The target was a GGDEF domain-containing protein from unclassified Candidatus Omnitrophota.

Target sequence: MVNRTLERVKAHREYCENLLIDELTGLNNRKGFITLSEQQLRIVSRTKKGLVFFDVKITNLNKINQDFDFKEGNRVLVQAAVILKASFRKTDILSRYKGDQFTVCAIDSLKSNIDLMVKRFLTNLKLYNDNMPDYYKIKVRIGAISVGADNLLPVEDIIQLAAENIVK

Starting minibinder: SPDFLFLRERAKIRDEGGDAGDALNDAFFDEVDRRTPDPDLSEEEVKRILREVRERFAPLFEALL

Predicted complex (target, then binder):
Amino acid sequence: MVNRTLERVKAHREYCENLLIDELTGLNNRKGFITLSEQQLRIVSRTKKGLVFFDVKITNLNKINQDFDFKEGNRVLVQAAVILKASFRKTDILSRYKGDQFTVCAIDSLKSNIDLMVKRFLTNLKLYNDNMPDYYKIKVRIGAISVGADNLLPVEDIIQLAAENIVK
Amino acid sequence: SPDFLFLRERAKIRDEGGDAGDALNDAFFDEVDRRTPDPDLSEEEVKRILREVRERFAPLFEALL
Repeated sequence: MVNRTLERVKAHREYCENLLIDELTGLNNRKGFITLSEQQLRIVSRTKKGLVFFDVKITNLNKINQDFDFKEGNRVLVQAAVILKASFRKTDILSRYKGDQFTVCAIDSLKSNIDLMVKRFLTNLKLYNDNMPDYYKIKVRIGAISVGADNLLPVEDIIQLAAENIVK
Repeated sequence: SPDFLFLRERAKIRDEGGDAGDALNDAFFDEVDRRTPDPDLSEEEVKRILREVRERFAPLFEALL
């Protein structure tokens, strides 16, 4: 029956759109990141342990897509996700927030931890980049902000502030 | 390089390692944290520490894969 088939197609599309995972990288998508990180903000208000949010933007993705194609851009995104997975604990919340932007919510982390977390990620990024031709190297911009129990901002605003507070 | 291969192994264990993989991943980061208490460590010192911890942990990660 044509109407029932169309309803099934619409239901499937809505189900996929409600998924919390970025299919390309296997990380959380934007909705998944916000959902999980808002829960962590509520926990922090009670435990008095801190969170550090990172914004990691791949600054040369558009150039790679222009110089090669979207398949090569997608390979770069997958590799950036691998480097993030290797750099942060499983309990940390990682996402591909949108196109060229990745986000991290580092659990039980303080402002004083930011520099070492950044150095650790950049060391791992350099290990990848040293094995790549210059035009395949991943270039990033990293912003960070710490939040504690007194935070009143939603995750989206925290990520915007992290993006504005460049640490690399 | 062996360090680059280790990055891929750790990412895979993070995704697929189960309870044993989770415990090993935690132990890896606990050891890195223990050896990097000073935020003033240089990039070269962080690189050296990560290599040394990789050498200790890589056989354990490889056994799970």

Every structure and every effect on binding described here was computed rather than measured.

The Leu7Ser/Lys47Glu variant was predicted to bind less tightly than the starting design. Leu7, on the binder's first helix, had nestled among target Ala86, Asn124 and Leu127, whereas serine hardly reached the surface. On the third helix, Glu47 gained a salt bridge to target Lys126, apparently too little to repay the lost hydrophobic packing.

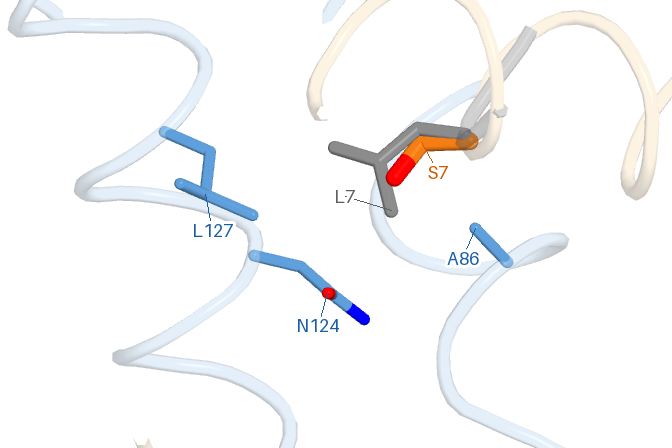
Leu7Ser is shown near target Ala86, Asn124 and Leu127, with the old side chain gray, the new one orange and target residues blue. Throughout, dashed lines are the polar contacts of just the one model drawn; the description keeps to bonds found in a majority of the models.

With Pro37Ala/Leu50Phe, the binder's modelled hold tightened. Phe50, on the third helix, kept leucine's contacts with target Arg120 and Thr123 and also reached Leu127, while Ala37, on the second, only grazed target Leu116 and Lys119. The ring's wider coverage seemed the likelier cause, and both swaps were carried forward.

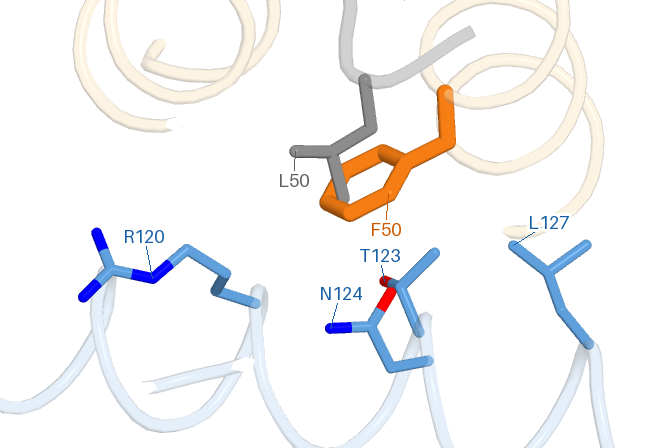
Leu50Phe is shown with target Arg120, Thr123, Asn124 and Leu127.

As for Ser1Asn/Phe4Tyr/Val46Glu, it was predicted to bind worse than the best design so far. Tyr4 hydrogen-bonded to target Gln79, and the N-terminal Asn1 stayed peripheral. Glu46 formed a salt bridge with target Lys119 but gave up valine's contact with Thr123, and that lysine lost its bond to the backbone of binder Thr36. The new polar pairs may not have covered those losses.

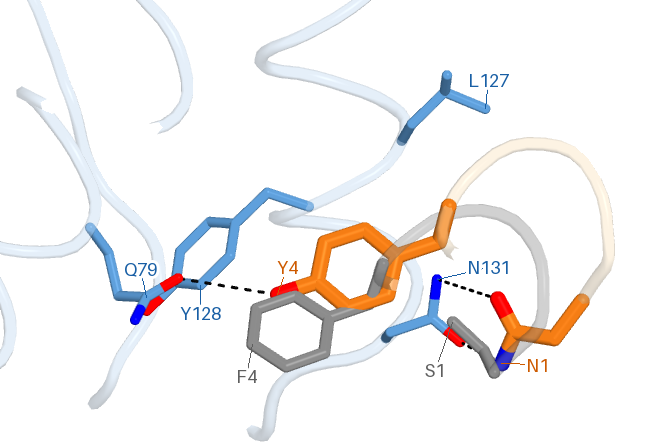
Phe4Tyr and Ser1Asn are shown with target Gln79, Leu127, Tyr128 and Asn131.

The computed effect of Phe4Tyr/Asp33Phe was a large reduction in binding. Asp33, on the binder's second helix, had paired with target Arg89 and Arg120, salt bridges that phenylalanine cannot make. The variant could not be placed reliably on the target, so its contacts offered no explanation.

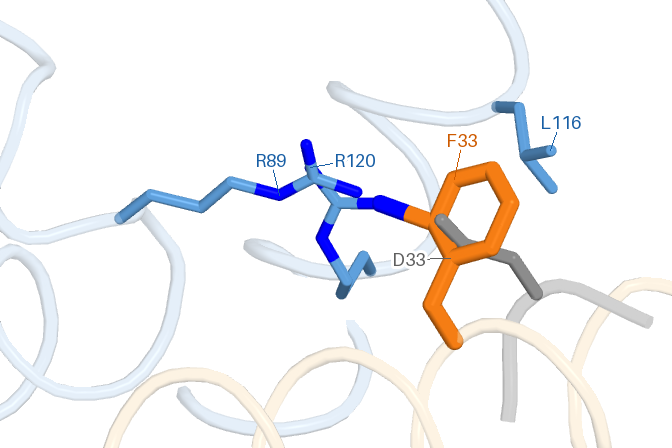
Asp33Phe is shown with target Arg89, Leu116 and Arg120.

The complex with Ser1Asn/Phe28Tyr/Asp33Phe was predicted to be far less tight. Asn1 hydrogen-bonded to target Asn131, and Tyr28 found no lasting partner. Phe33 exchanged both salt bridges for contact with target Leu116 alone, probably a poor trade.

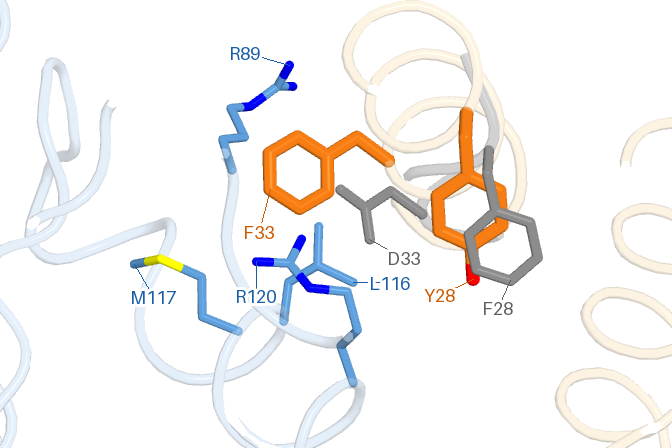
Asp33Phe and Phe28Tyr are shown with target Arg89, Leu116, Met117 and Arg120.

With Ser1Asn/Arg8Leu/Val46Glu, the predicted hold loosened. Asn1 remained marginal, and Leu8 merely brushed target Val82, as arginine had. Glu46 again paired with target Lys119 and left Thr123, while binder Leu7 and Phe29 each shed a contact, so thinner packing may have been responsible.

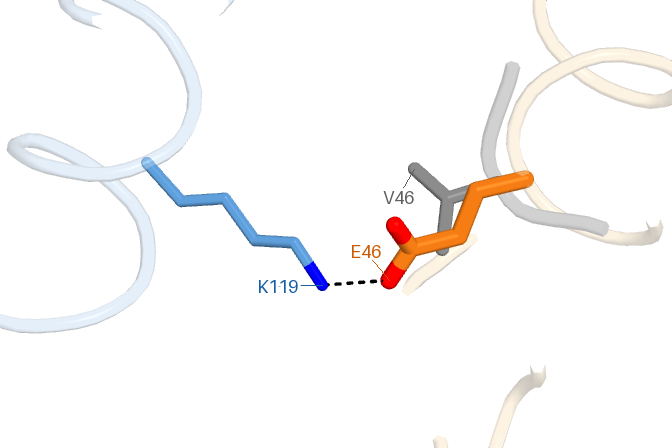
Val46Glu is shown with target Lys119, the old binder laid onto the new pose.

Arg8Trp/Asp22Trp, for its part, was expected to bind far worse. Trp8 lay against target Gln79 and Val82, and Trp22 kept aspartate's contact with target Lys90. Those local contacts did not explain the drop, although farther away binder Leu7 lost target Tyr128, and binder Glu43 lost its salt bridge to target Lys126.

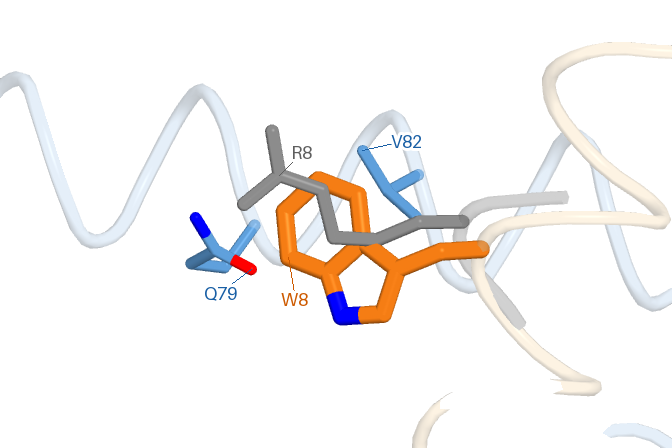
Arg8Trp is shown with target Gln79 and Val82.

The effect of Asp26Tyr/Phe50Met was a steep fall in predicted binding. Tyr26 replaced a salt bridge to target Arg89 with a hydrogen bond and packing. Met50 still met target Thr123 and Leu127 but no longer Arg120. Weaker engagement of either arginine could have contributed.

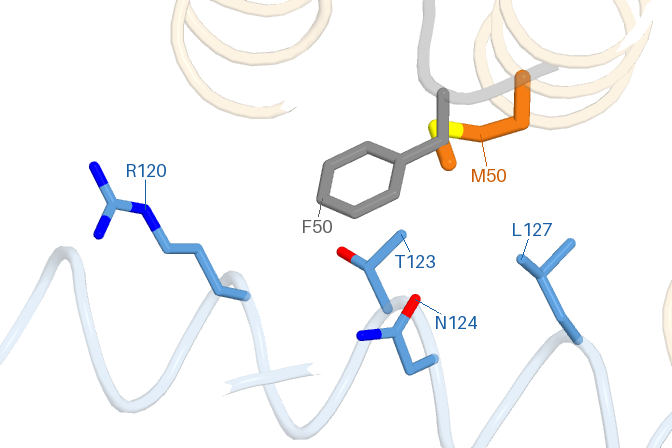
Phe50Met is shown with target Arg120, Thr123, Asn124 and Leu127.

The Ser1Tyr/Phe50Leu variant formed a looser modelled complex than the best design so far. Tyr1 made no consistent contact, and Leu50 retained target Arg120 while losing Thr123 and Leu127. This reversion strengthened the case for an aromatic ring at binder position 50.

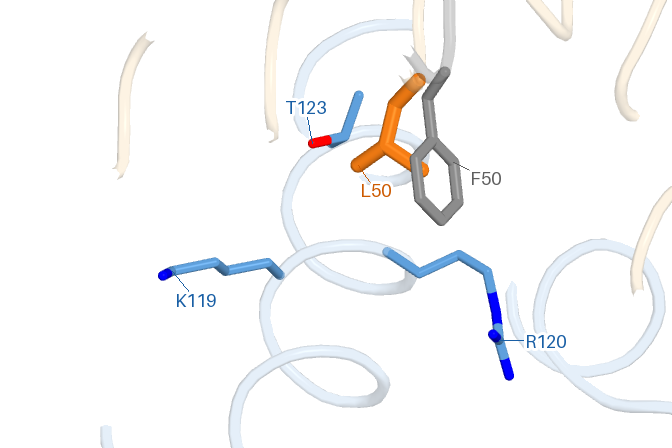
Phe50Leu is shown with target Lys119, Arg120 and Thr123, the old binder laid onto the new pose.

With Leu7Ile/Arg51Tyr, the computed hold loosened greatly. Ile7 picked up target Ile83 and Leu127 but lost Tyr128, while Tyr51 rested on target Leu127 as arginine had. Isoleucine branches nearer the backbone and may have fitted this helical site poorly, but the contacts did not account for so large a loss.

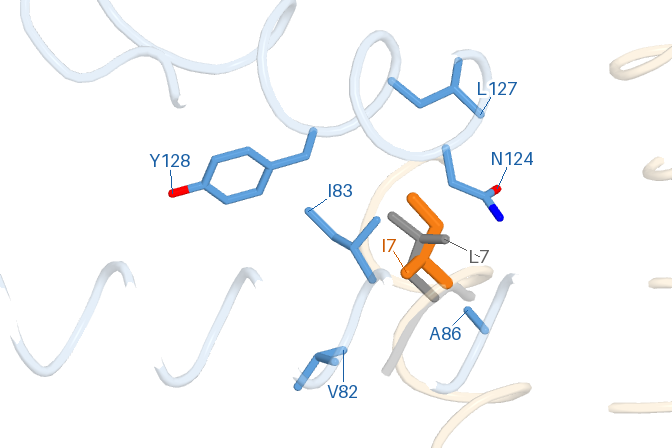
Leu7Ile is shown with target Ile83, Ala86, Asn124, Leu127 and Tyr128.

As for Arg14Asp/Phe29Met, it was predicted to bind much worse. Arg14 had reached from the binder's first helix into a target loop, hydrogen-bonding to the backbone of Phe88, Arg89 and Asp92. The short aspartate side chain could not donate those bonds. Met29 also lost phenylalanine's contacts with target Ala86 and Ser87, so both swaps may have hurt.

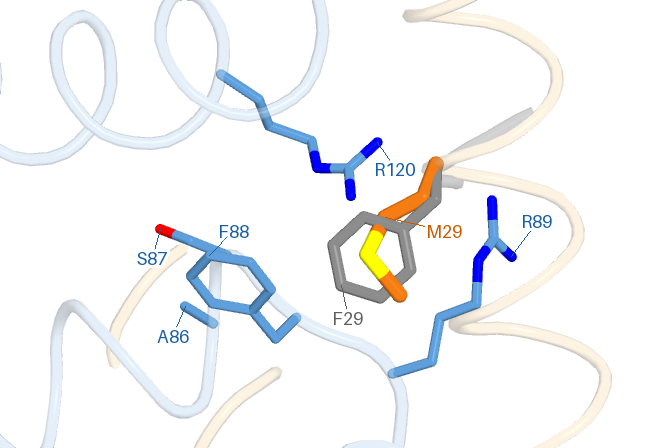
Phe29Met is shown with target Ala86, Ser87, Phe88, Arg89 and Arg120.

The predicted effect of Phe4Tyr/Asp33Phe/Val46Glu, judged against the best design so far, was an improvement in binding. The binder shifted on the target. Phe33 gave up aspartate's salt bridges but now lay against target Leu116, Lys119 and Arg120, plausibly using the long aliphatic stems of the two basic residues. Glu46 paired with target Lys126 rather than Lys119, and Tyr4 added target Val82 to its contacts with Gln79 and Tyr128.

Each swap had appeared in losing variants, and only Val46Glu separated this one from Phe4Tyr/Asp33Phe. The glutamate may therefore have steadied a pose in which the new ring could pack well. All three swaps were carried forward.

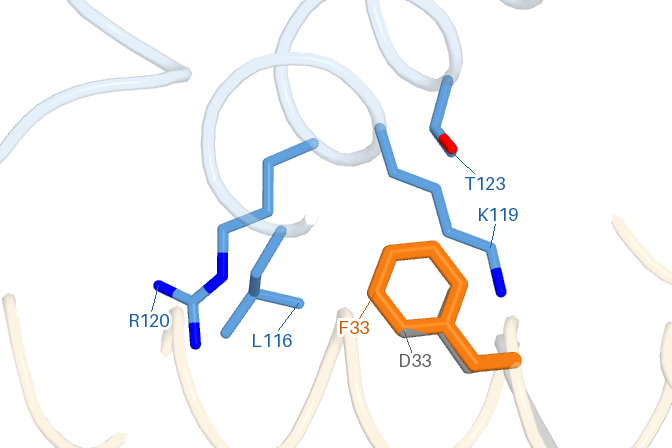
Asp33Phe is shown with target Leu116, Lys119, Arg120 and Thr123, the old binder laid onto the new pose.

The complex with Asp3Phe/Tyr4Phe/Phe29Asp was predicted to be far weaker than that of the new best design. Phe3 lost aspartate's hydrogen bond to target Asn131, while Phe4 kept tyrosine's partners. Asp29 gained salt bridges to target Arg89 and Arg120 but left Thr123 and Asn124, suggesting that charge pairing was no substitute for the ring.

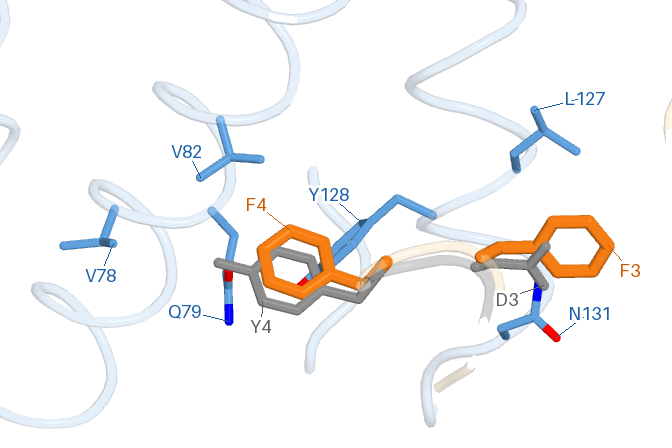
Tyr4Phe and Asp3Phe are shown with target Gln79, Val82, Leu127, Tyr128 and Asn131.

With Asp26Gly/Phe29Glu/Phe33Arg, the modelled hold slackened sharply. Gly26 forfeited salt bridges to target Arg89 and Arg120, and Glu29 touched only the latter. Arg33 kept target Leu116 but brought a positive charge close to Arg120. Any of these second-helix swaps could have been costly.

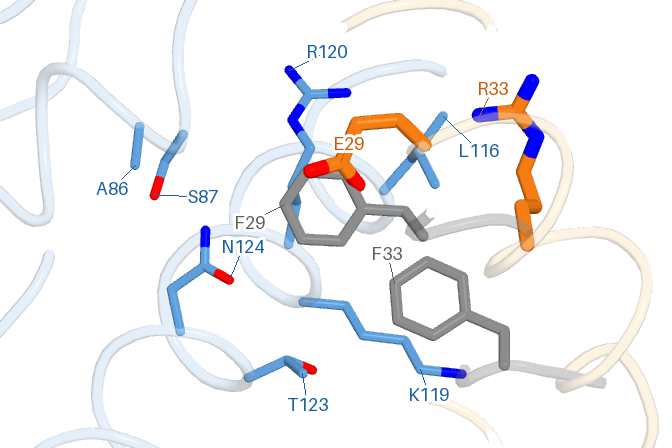
Phe29Glu and Phe33Arg are shown with target Leu116, Lys119, Arg120, Thr123 and Asn124.

Leu7Phe/Phe29Met, in turn, was expected to bind far worse. Phe7 added target Ala86 and Leu127, and Met29 kept the same neighbors as phenylalanine. However, binder Asp3 came off target Leu127 and binder Tyr4 came off target Tyr128, so the bulkier residue at position 7 may have crowded them out.

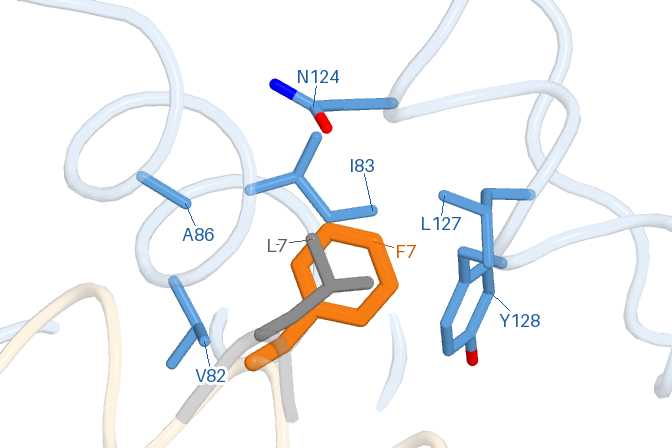
Leu7Phe is shown with target Ala86, Asn124, Leu127 and Tyr128.

The computed effect of Asp3Glu/Arg8Lys on binding was roughly neutral. Glu3 preserved the contact with target Leu127 and the hydrogen bond to Asn131, and Lys8 lay on target Val82 as arginine had. Both swaps conserved charge, and neither was kept.

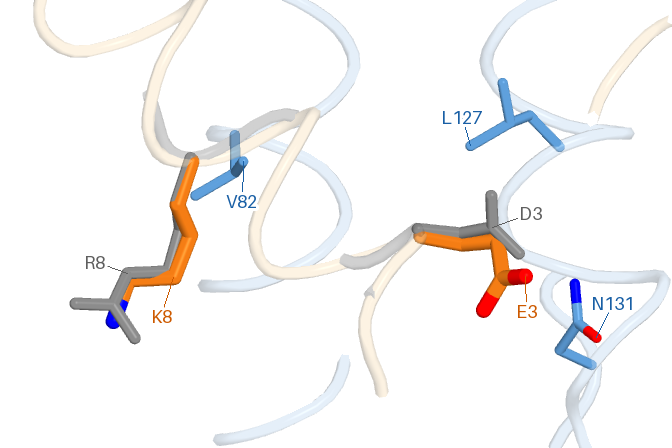
Asp3Glu and Arg8Lys are shown with target Val82, Leu127 and Asn131.

The best design overall was Phe4Tyr/Asp33Phe/Pro37Ala/Val46Glu/Leu50Phe. It was predicted to bind far better than the start, with a confidently modelled interface.

Final sequence: SPDYLFLRERAKIRDEGGDAGDALNDAFFDEVFRRTADPDLSEEEEKRIFREVRERFAPLFEALL

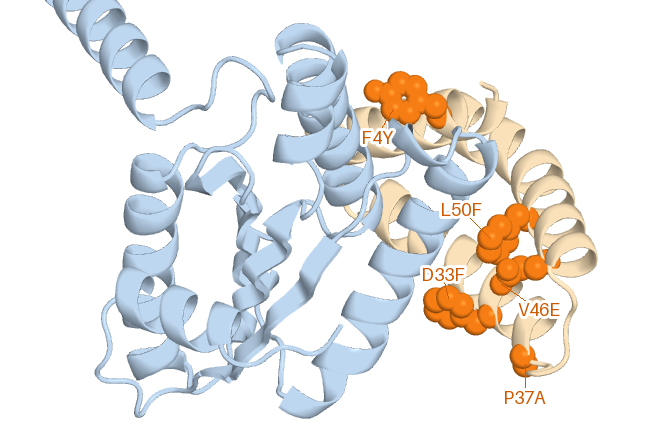
The whole final complex is shown with the target pale blue, the binder pale orange and the side chains that differ from the start as orange spheres.

Taken together, the predictions favored a binder that covered the target helix from Leu116 to Leu127 with aromatic rings, here Phe29, Phe33 and Phe50. On the binder's first helix they favored leucine at position 7, against target Asn124 and Tyr128, an aromatic ring at 4, and arginine at 14 to bond with the target's loop backbone. Acidic side chains suited binder position 26, facing target Arg89 and Arg120, and position 46, facing target Lys126, although the binder's Glu46 and Phe33 paid off only together and alongside Tyr4.

The predictions argued against smaller, bulkier or beta-branched residues at binder position 7, methionine or charged residues in place of the three phenylalanines, and paired tryptophans at 8 and 22. Because the swaps came in groups, these preferences remained inferences, but an added salt bridge repeatedly failed to make up for lost packing.